The starting design is a nanobody modelled against the 40S ribosomal protein S15a, a component of the small ribosomal subunit. The binding outcomes that follow are all predictions from computed models of the pair, and none is a measurement.

Target: MVRMNVLADALKSINNAEKRGKRQVLIRPCSKVIVRFLTVMMKHGYIGEFEIIDDHRAGKIVVNLTGRLNKNRYIVLTTSAGIMDHEEARRKHTGGKILGFFF

Starting nanobody: QVQLVESGGGLVQAGGSLRLACIASGRISSNYFMAWFRQAPGKEREFVAAIRLRDGSTYYGESVKGRFTISRDNAKNTVYLQMNRLKPEDTAVYFCAALGAKPAGFVFIDGFDFWGQGTQVTVSS

Predicted starting complex, target first:
């Protein structure tokens, strides 16, 4: 079982910003894992679009928040081809370990 | 703190059914999830199913979807796993688990910090 503290912190930041009614949240650092996870979130309406900002260090991500479009049906996997939801994994005929699920 | 006690395991023939129960003692917030995991000898622990206590929404691992049903009875602080059309591959120790912290829109599988002792399910062919 694998836990990613940086990703968990990013999700906590998003949730806290949503609870406070904010329209954006800043995530750092920028990493491939975080970007791929945010891409899944955006595709399923959990967040709006996000922008990667090069600050000549570890990078930053500005995430636009939707607030009202949470979908309670997607299991997310870690696979050799990266983070994806289980529907994409099925289409690509790839296996992986369950990372978690949106609710 | 939270204590979890599983029951209902046993020996059953392939094609049969079993119903597991997990009784929670202590305080569990309705915003939290409870889940079933299983572990066969020599294999990694596998997510089976989860349920949100507030609204009853459910999540299933691919290998059990359509055959297993997780449910809850909040008045009894109990979560159930109805296992139908059992296969020898379902043989494992089944663990009840609860989240250790309030989730933030996403439940990490490794975020389940409270665990029962497990109950053995054996499916013979």
């Amino acid at each position: 079982m694998v836990r990613m503290n940086v990703l968990a912190d990013a999700l906590k930041s998003i949730n806290n910003a949503e609870k406070r009614g904010k329209r954006q949240v800043l995530i750092r650092p920028c990493s491939k894992v975080i970007v791929r996870f945010l891409t899944v979130m955006m595709k399923h309406g959990y967040i709006g679009e996000f922008e990667i900002i090069d600050d000549h260090r570890a990078g930053k991500i500005v995430v636009n928040l939707t607030g009202r479009l949470n979908k309670n049906r997607y299991i997310v996997l870690t696979t050799s081809a990266g983070i994806m939801d289980h529907e994409e994994a099925r289409r690509k005929h790839t296996g992986g370990k369950i990372l978690g699920f949106f609710f | 703190q939270v204590q979890l006690v599983e029951s209902g395991g046993g020996l059953v023939q392939a094609g049969g059914s079993l119903r597991l129960a997990c009784i929670a003692s202590g305080r569990i917030s309705s915003n939290y999830f409870m889940a079933w995991f299983r572990q066969a000898p020599g294999k990694e622990r596998e997510f089976v199913a989860a349920i949100r206590l507030r609204d009853g929404s459910t999540y299933y691992g691919e290998s059990v979807k359509g055959r297993f049903t997780i449910s809850r009875d909040n008045a009894k602080n109990t979560v159930y796993l109805q296992m139908n059309r059992l296969k020898p591959e379902d043989t494992a120790v089944y663990f009840c688990a609860a989240l250790g912290a309030k989730p933030a829109g996403f439940v990490f599988i490794d975020g389940f910090d409270f665990w029962g002792q497990g109950t053995q399910v054996t499916v013979s062919s």

Residues are numbered sequentially along each chain, without an antibody numbering scheme. The nanobody's CDR3 runs along the target's last strand, where binder Gly105, Val107 and Ile109 form backbone hydrogen bonds with target Phe103, Phe101 and Leu99, respectively. CDR1, CDR2 and framework side chains gather around target Phe101 and Phe103, while binder Glu44 and Glu62 form salt bridges with target Lys97 and Arg90. This design is our first running best.

We begin in CDR3 with P103S, which leaves predicted affinity about the same. The binder's proline rests against target Phe103, whereas the small, polar serine only grazes that ring and Asn15. The salt bridge to target Arg90 and binder Asp110's contacts with Arg3 also disappear, apparently at little cost. The swap is not kept.

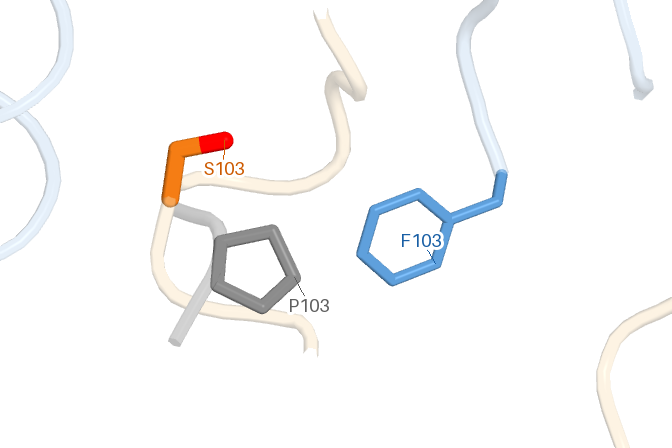
P103S beside target Phe103, with the old side chain in gray, the new one in orange and the target in blue. Only one of the repeated predictions is pictured each time, with dashes for its possible hydrogen bonds; the text goes by what most predictions agree on, which may be fewer bonds.

The paired CDR3 swaps V107T/G111S are predicted to diminish binding sharply. Binder Val107 lies across target Phe101 and Phe103, while Gly111 just brushes Arg3. The variant cannot be placed reliably. Threonine's hydroxyl may suit the aromatic surface poorly, but this step cannot separate the two swaps.

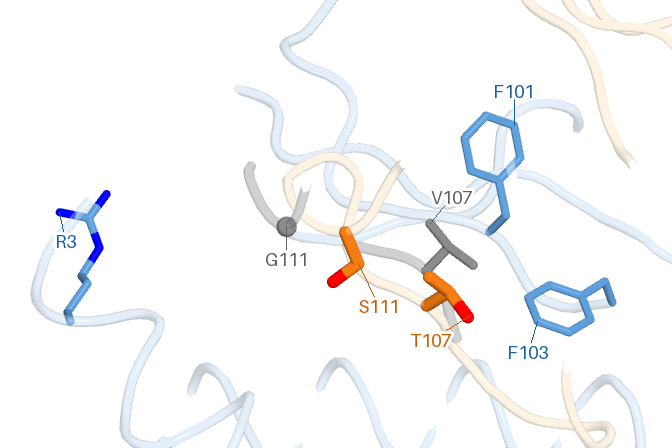
V107T/G111S with target Arg3, Phe101 and Phe103.

With A104T, predicted affinity hardly moves. The CDR3 alanine sits against target Asn15, and the bulkier threonine makes only glancing contact with Asn15 and Phe103. Binder Phe108 gains target Met4 as Asp110 loses Arg3. The running best stands.

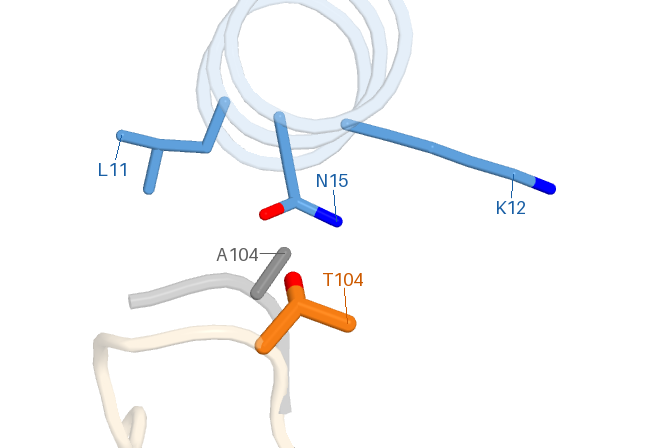
A104T near target Leu11, Lys12 and Asn15.

Next is I109N, which is predicted to bind far more weakly. Besides pairing its backbone with target Leu99, binder Ile109 nestles against Met1, Ile98 and Leu99. Asparagine yields no trustworthy complex, probably because its amide must shed water among side chains that offer it no hydrogen bonds.

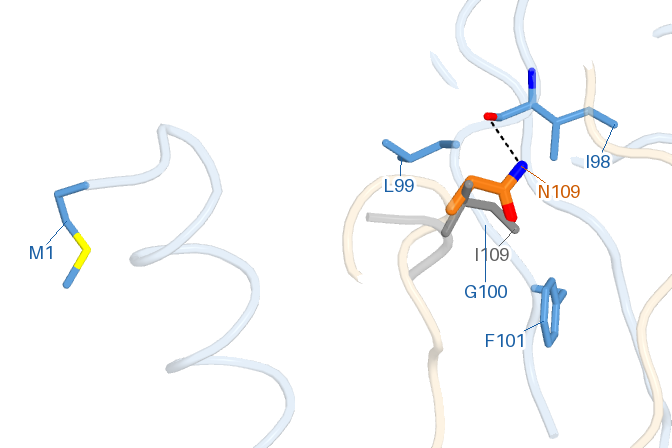
I109N with target Met1 and the stretch from Ile98 to Phe101.

Predicted affinity falls steeply with F106Y. This CDR3 phenylalanine occupies a hydrophobic pocket formed by target Leu11, Phe37, Val76 and Leu99 through Phe102. Tyrosine adds only a hydroxyl, yet the model finds no dependable arrangement. The pocket may lack both the room and a partner for a polar group.

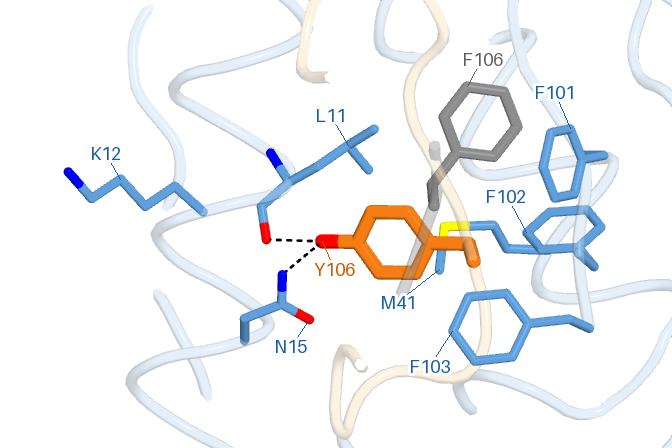
F106Y among target Leu11, Lys12, Asn15, Met41 and Phe101 through Phe103.

The step V107N/F108L is predicted to bind much more weakly. It puts an amide where binder Val107 covers target Phe101 and Phe103, and shrinks the neighbor that touches Leu7, Ala8, Leu11 and Leu99. The docking becomes uncertain. Polarity at position 107 is again a suspect, though it is not tested alone.

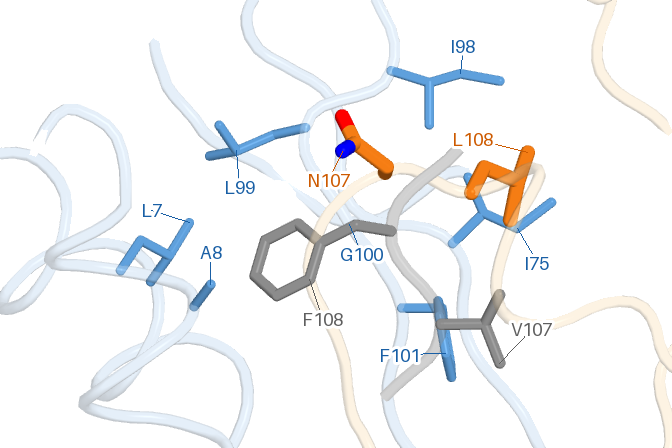
V107N/F108L with target Leu7, Ala8, Ile75 and Ile98 through Phe101.

In CDR1, F33L is predicted to diminish binding. Binder Phe33 meets target Phe101 and Phe103, but leucine keeps no lasting contact. Binder Phe112 moves onto Phe101, while Ala50 and Pro103 lose their contacts with those rings and the Arg90 salt bridge goes. Position 33 seems to need the reach of an aromatic ring.

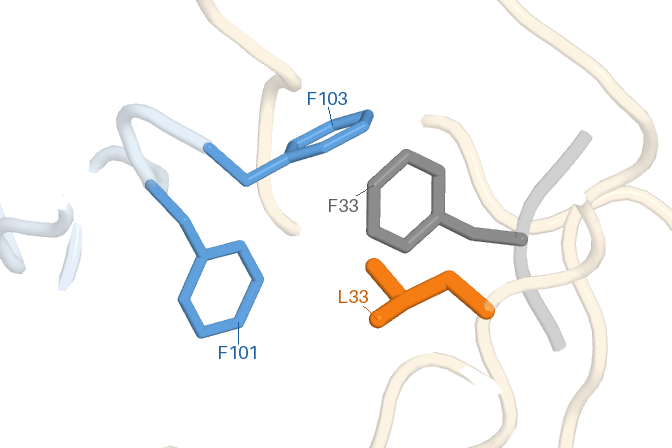
F33L beside target Phe101 and Phe103.

Back in CDR3, F106H brings a large fall in predicted affinity. Histidine replaces the ring held among target Leu11, Phe37 and Val76, and no credible binding geometry emerges. Like tyrosine, it is aromatic but carries polar atoms, which suggests that a flat ring alone does not satisfy this pocket.

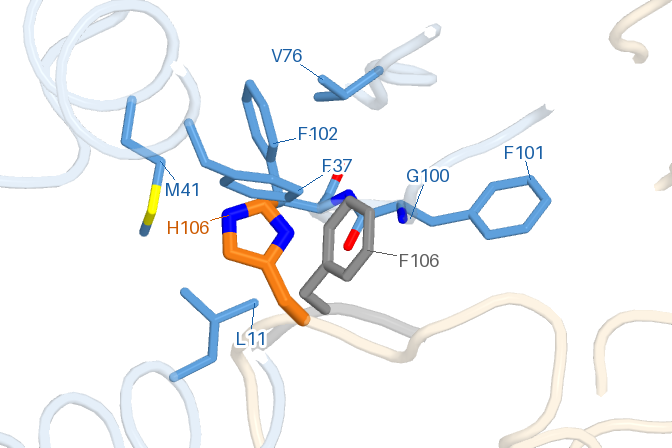
F106H among target Leu11, Phe37, Met41, Val76 and Gly100 through Phe102.

The CDR2 swap Y59W is predicted to boost binding greatly. Tyrosine touches target Phe101, whereas tryptophan spans Arg73, Phe101 and Phe103 and hydrogen-bonds to the backbone of Phe102. Its broad indole offers both more surface and an NH donor, which plausibly outweighs binder Asp110 letting go of target Met1 and Arg3. This becomes the running best.

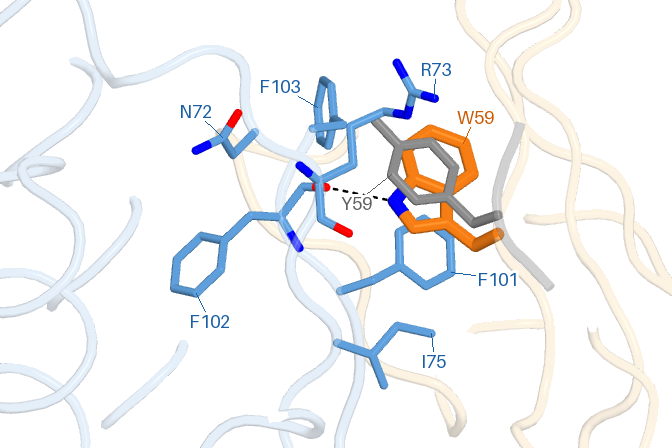
Y59W with target Asn72, Arg73, Ile75 and Phe101 through Phe103.

On that background, predicted affinity rises substantially with K102G/P103L in CDR3. Binder Lys102 has no stable contact at this stage, and glycine merely skims target Phe103. Where proline met that same ring, leucine lies along the target helix at Leu11, Lys12 and Asn15. Binder Ala104 also gains Ile14 and a hydrogen bond from its own backbone to Asn15. A freer loop and a larger hydrophobic side chain may both help, so neither swap takes sole credit. Both are carried forward.

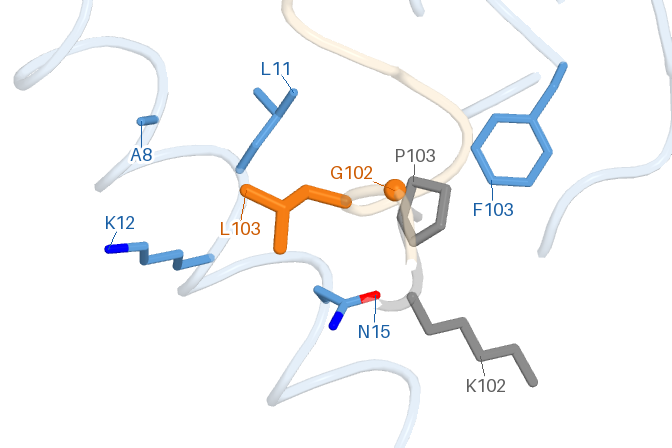
K102G/P103L near target Ala8, Leu11, Lys12, Asn15 and Phe103, with the old binder laid onto the new pose.

G105V is predicted to bind far more weakly. The CDR3 valine keeps glycine's backbone bond to target Phe103 and adds contacts with Tyr46 and Phe102. However, binder Leu103 trades Asn15 for Ala8, Ala104 loses Ile14, and Trp59 loses a hydrogen bond to the Arg73 backbone. A branched side chain probably displaces the loop, so glycine stays.

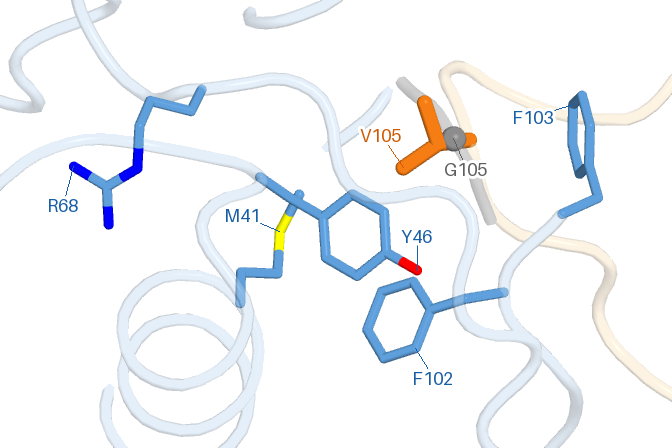
G105V with target Met41, Tyr46, Arg68, Phe102 and Phe103.

Taken alone, F108L is predicted to bind more tightly. The CDR3 leucine touches target Leu7, Ala8, Leu11 and Leu99 just as phenylalanine did, and binder Phe106 loses Leu99, so the contacts do not explain the gain. The result does point toward V107N as the trouble in the earlier pair, although the background has changed since. Leu108 joins the running best.

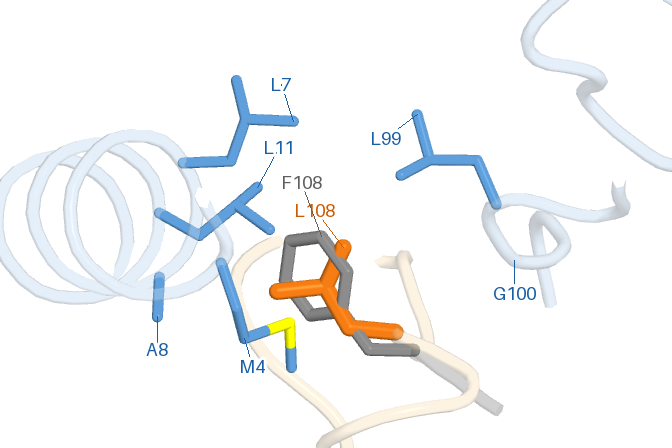
F108L among target Met4, Leu7, Ala8, Leu11, Leu99 and Gly100.

With V107P, predicted affinity drops a long way, and the complex cannot be modelled with confidence. Binder Val107 both covers target Phe101 and Phe103 and pairs with the Phe101 backbone. Proline is nonpolar but has no backbone NH and fits strands poorly. Together with the polar variants, it suggests that this position needs both hydrophobicity and strand geometry.

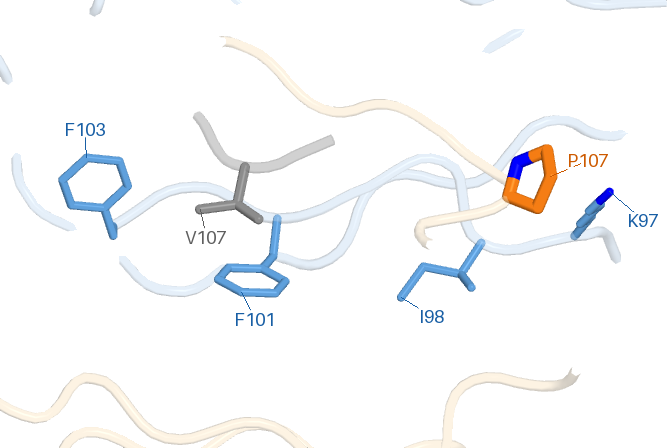
V107P with target Lys97, Ile98, Phe101 and Phe103, the variant laid onto the earlier design's pose.

The CDR2 swap T58V makes no real difference to predicted binding. Threonine's backbone hydrogen-bonds to target Arg73, while the similarly shaped valine holds no persistent contact. That bond appears dispensable, and the running best is unchanged.

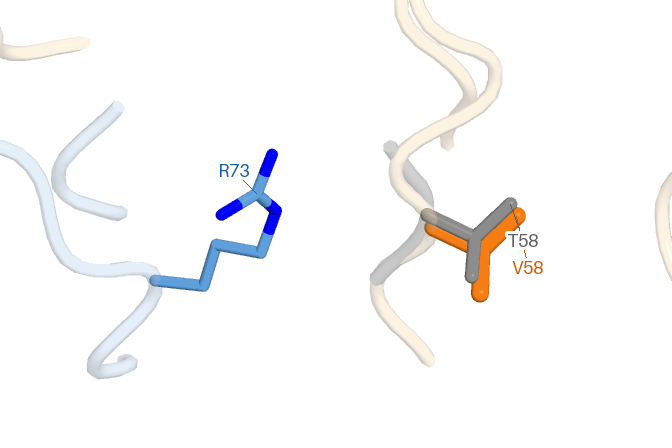
T58V beside target Arg73.

Also in CDR2, L53W/W59Y is predicted to diminish binding. Neither leucine nor tryptophan at binder position 53 engages the target consistently. The restored Tyr59 touches target Arg73 and Phe101, but lacks tryptophan's contact with Phe103 and its hydrogen bonds to the Arg73 and Phe102 backbones. The reversal is the likelier cause, given the earlier result for Y59W alone.

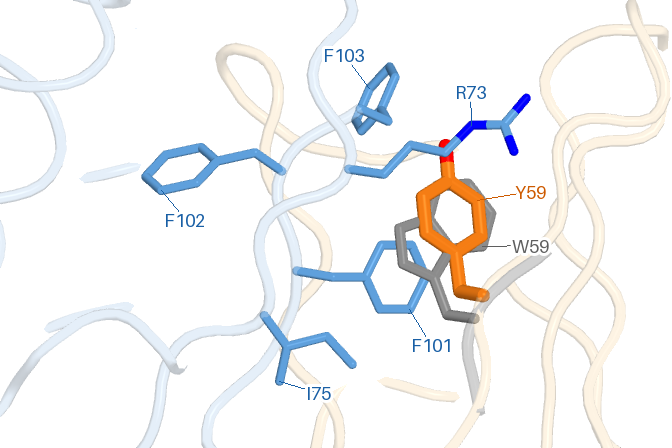
W59Y with target Arg73, Ile75 and Phe101 through Phe103.

Under W59Q/F106V, predicted affinity falls heavily, and the model settles on no reliable placement. Glutamine lacks the broad face that binder Trp59 lays over target Arg73, Phe101 and Phe103, and valine is probably too short to fill Phe106's pocket. Either could account for the loss.

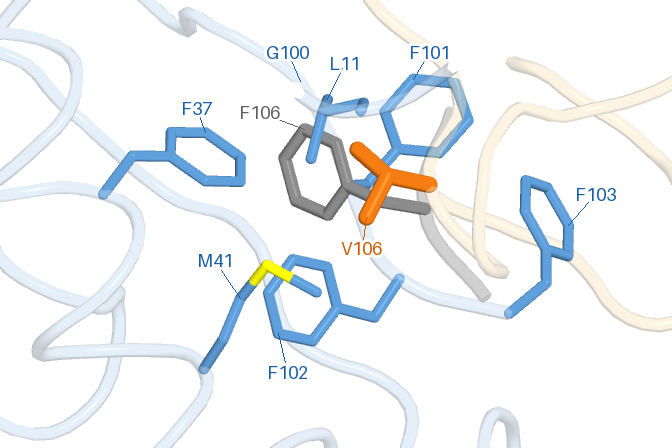
F106V among target Leu11, Phe37, Met41 and Gly100 through Phe103.

The best design overall carries Y59W/K102G/P103L/F108L. It is predicted to bind far more tightly than the start, and its interface is modelled with confidence.

Final nanobody: QVQLVESGGGLVQAGGSLRLACIASGRISSNYFMAWFRQAPGKEREFVAAIRLRDGSTWYGESVKGRFTISRDNAKNTVYLQMNRLKPEDTAVYFCAALGAGLAGFVLIDGFDFWGQGTQVTVSS

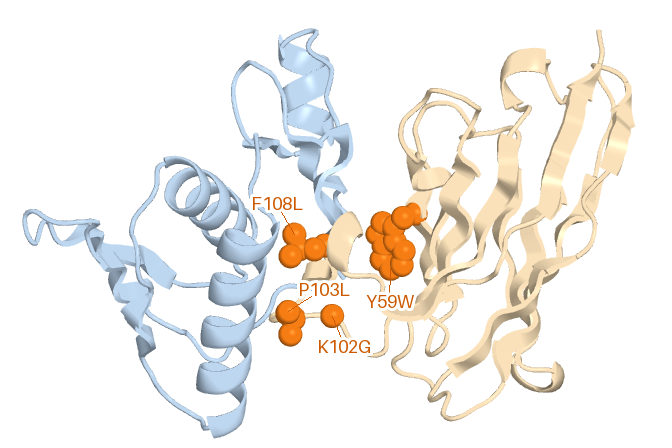
The whole final complex, with the target in pale blue, the binder in pale orange and the side chains that differ from the start as orange spheres.

For this target, the predictions favor a CDR3 that pairs with the last strand through binder Gly105, Val107 and Ile109 while setting Phe106 into the hydrophobic pocket. Around target Phe101 and Phe103, they favor large aromatic side chains, with phenylalanine at binder position 33 and tryptophan at 59. Against the target helix, they favor leucine at binder position 108, and leucine at 103 together with glycine at 102. They argue against polar side chains at binder positions 106 and 109 and probably 107, proline at 107, a bulky residue at 105, and giving up the ring at 33.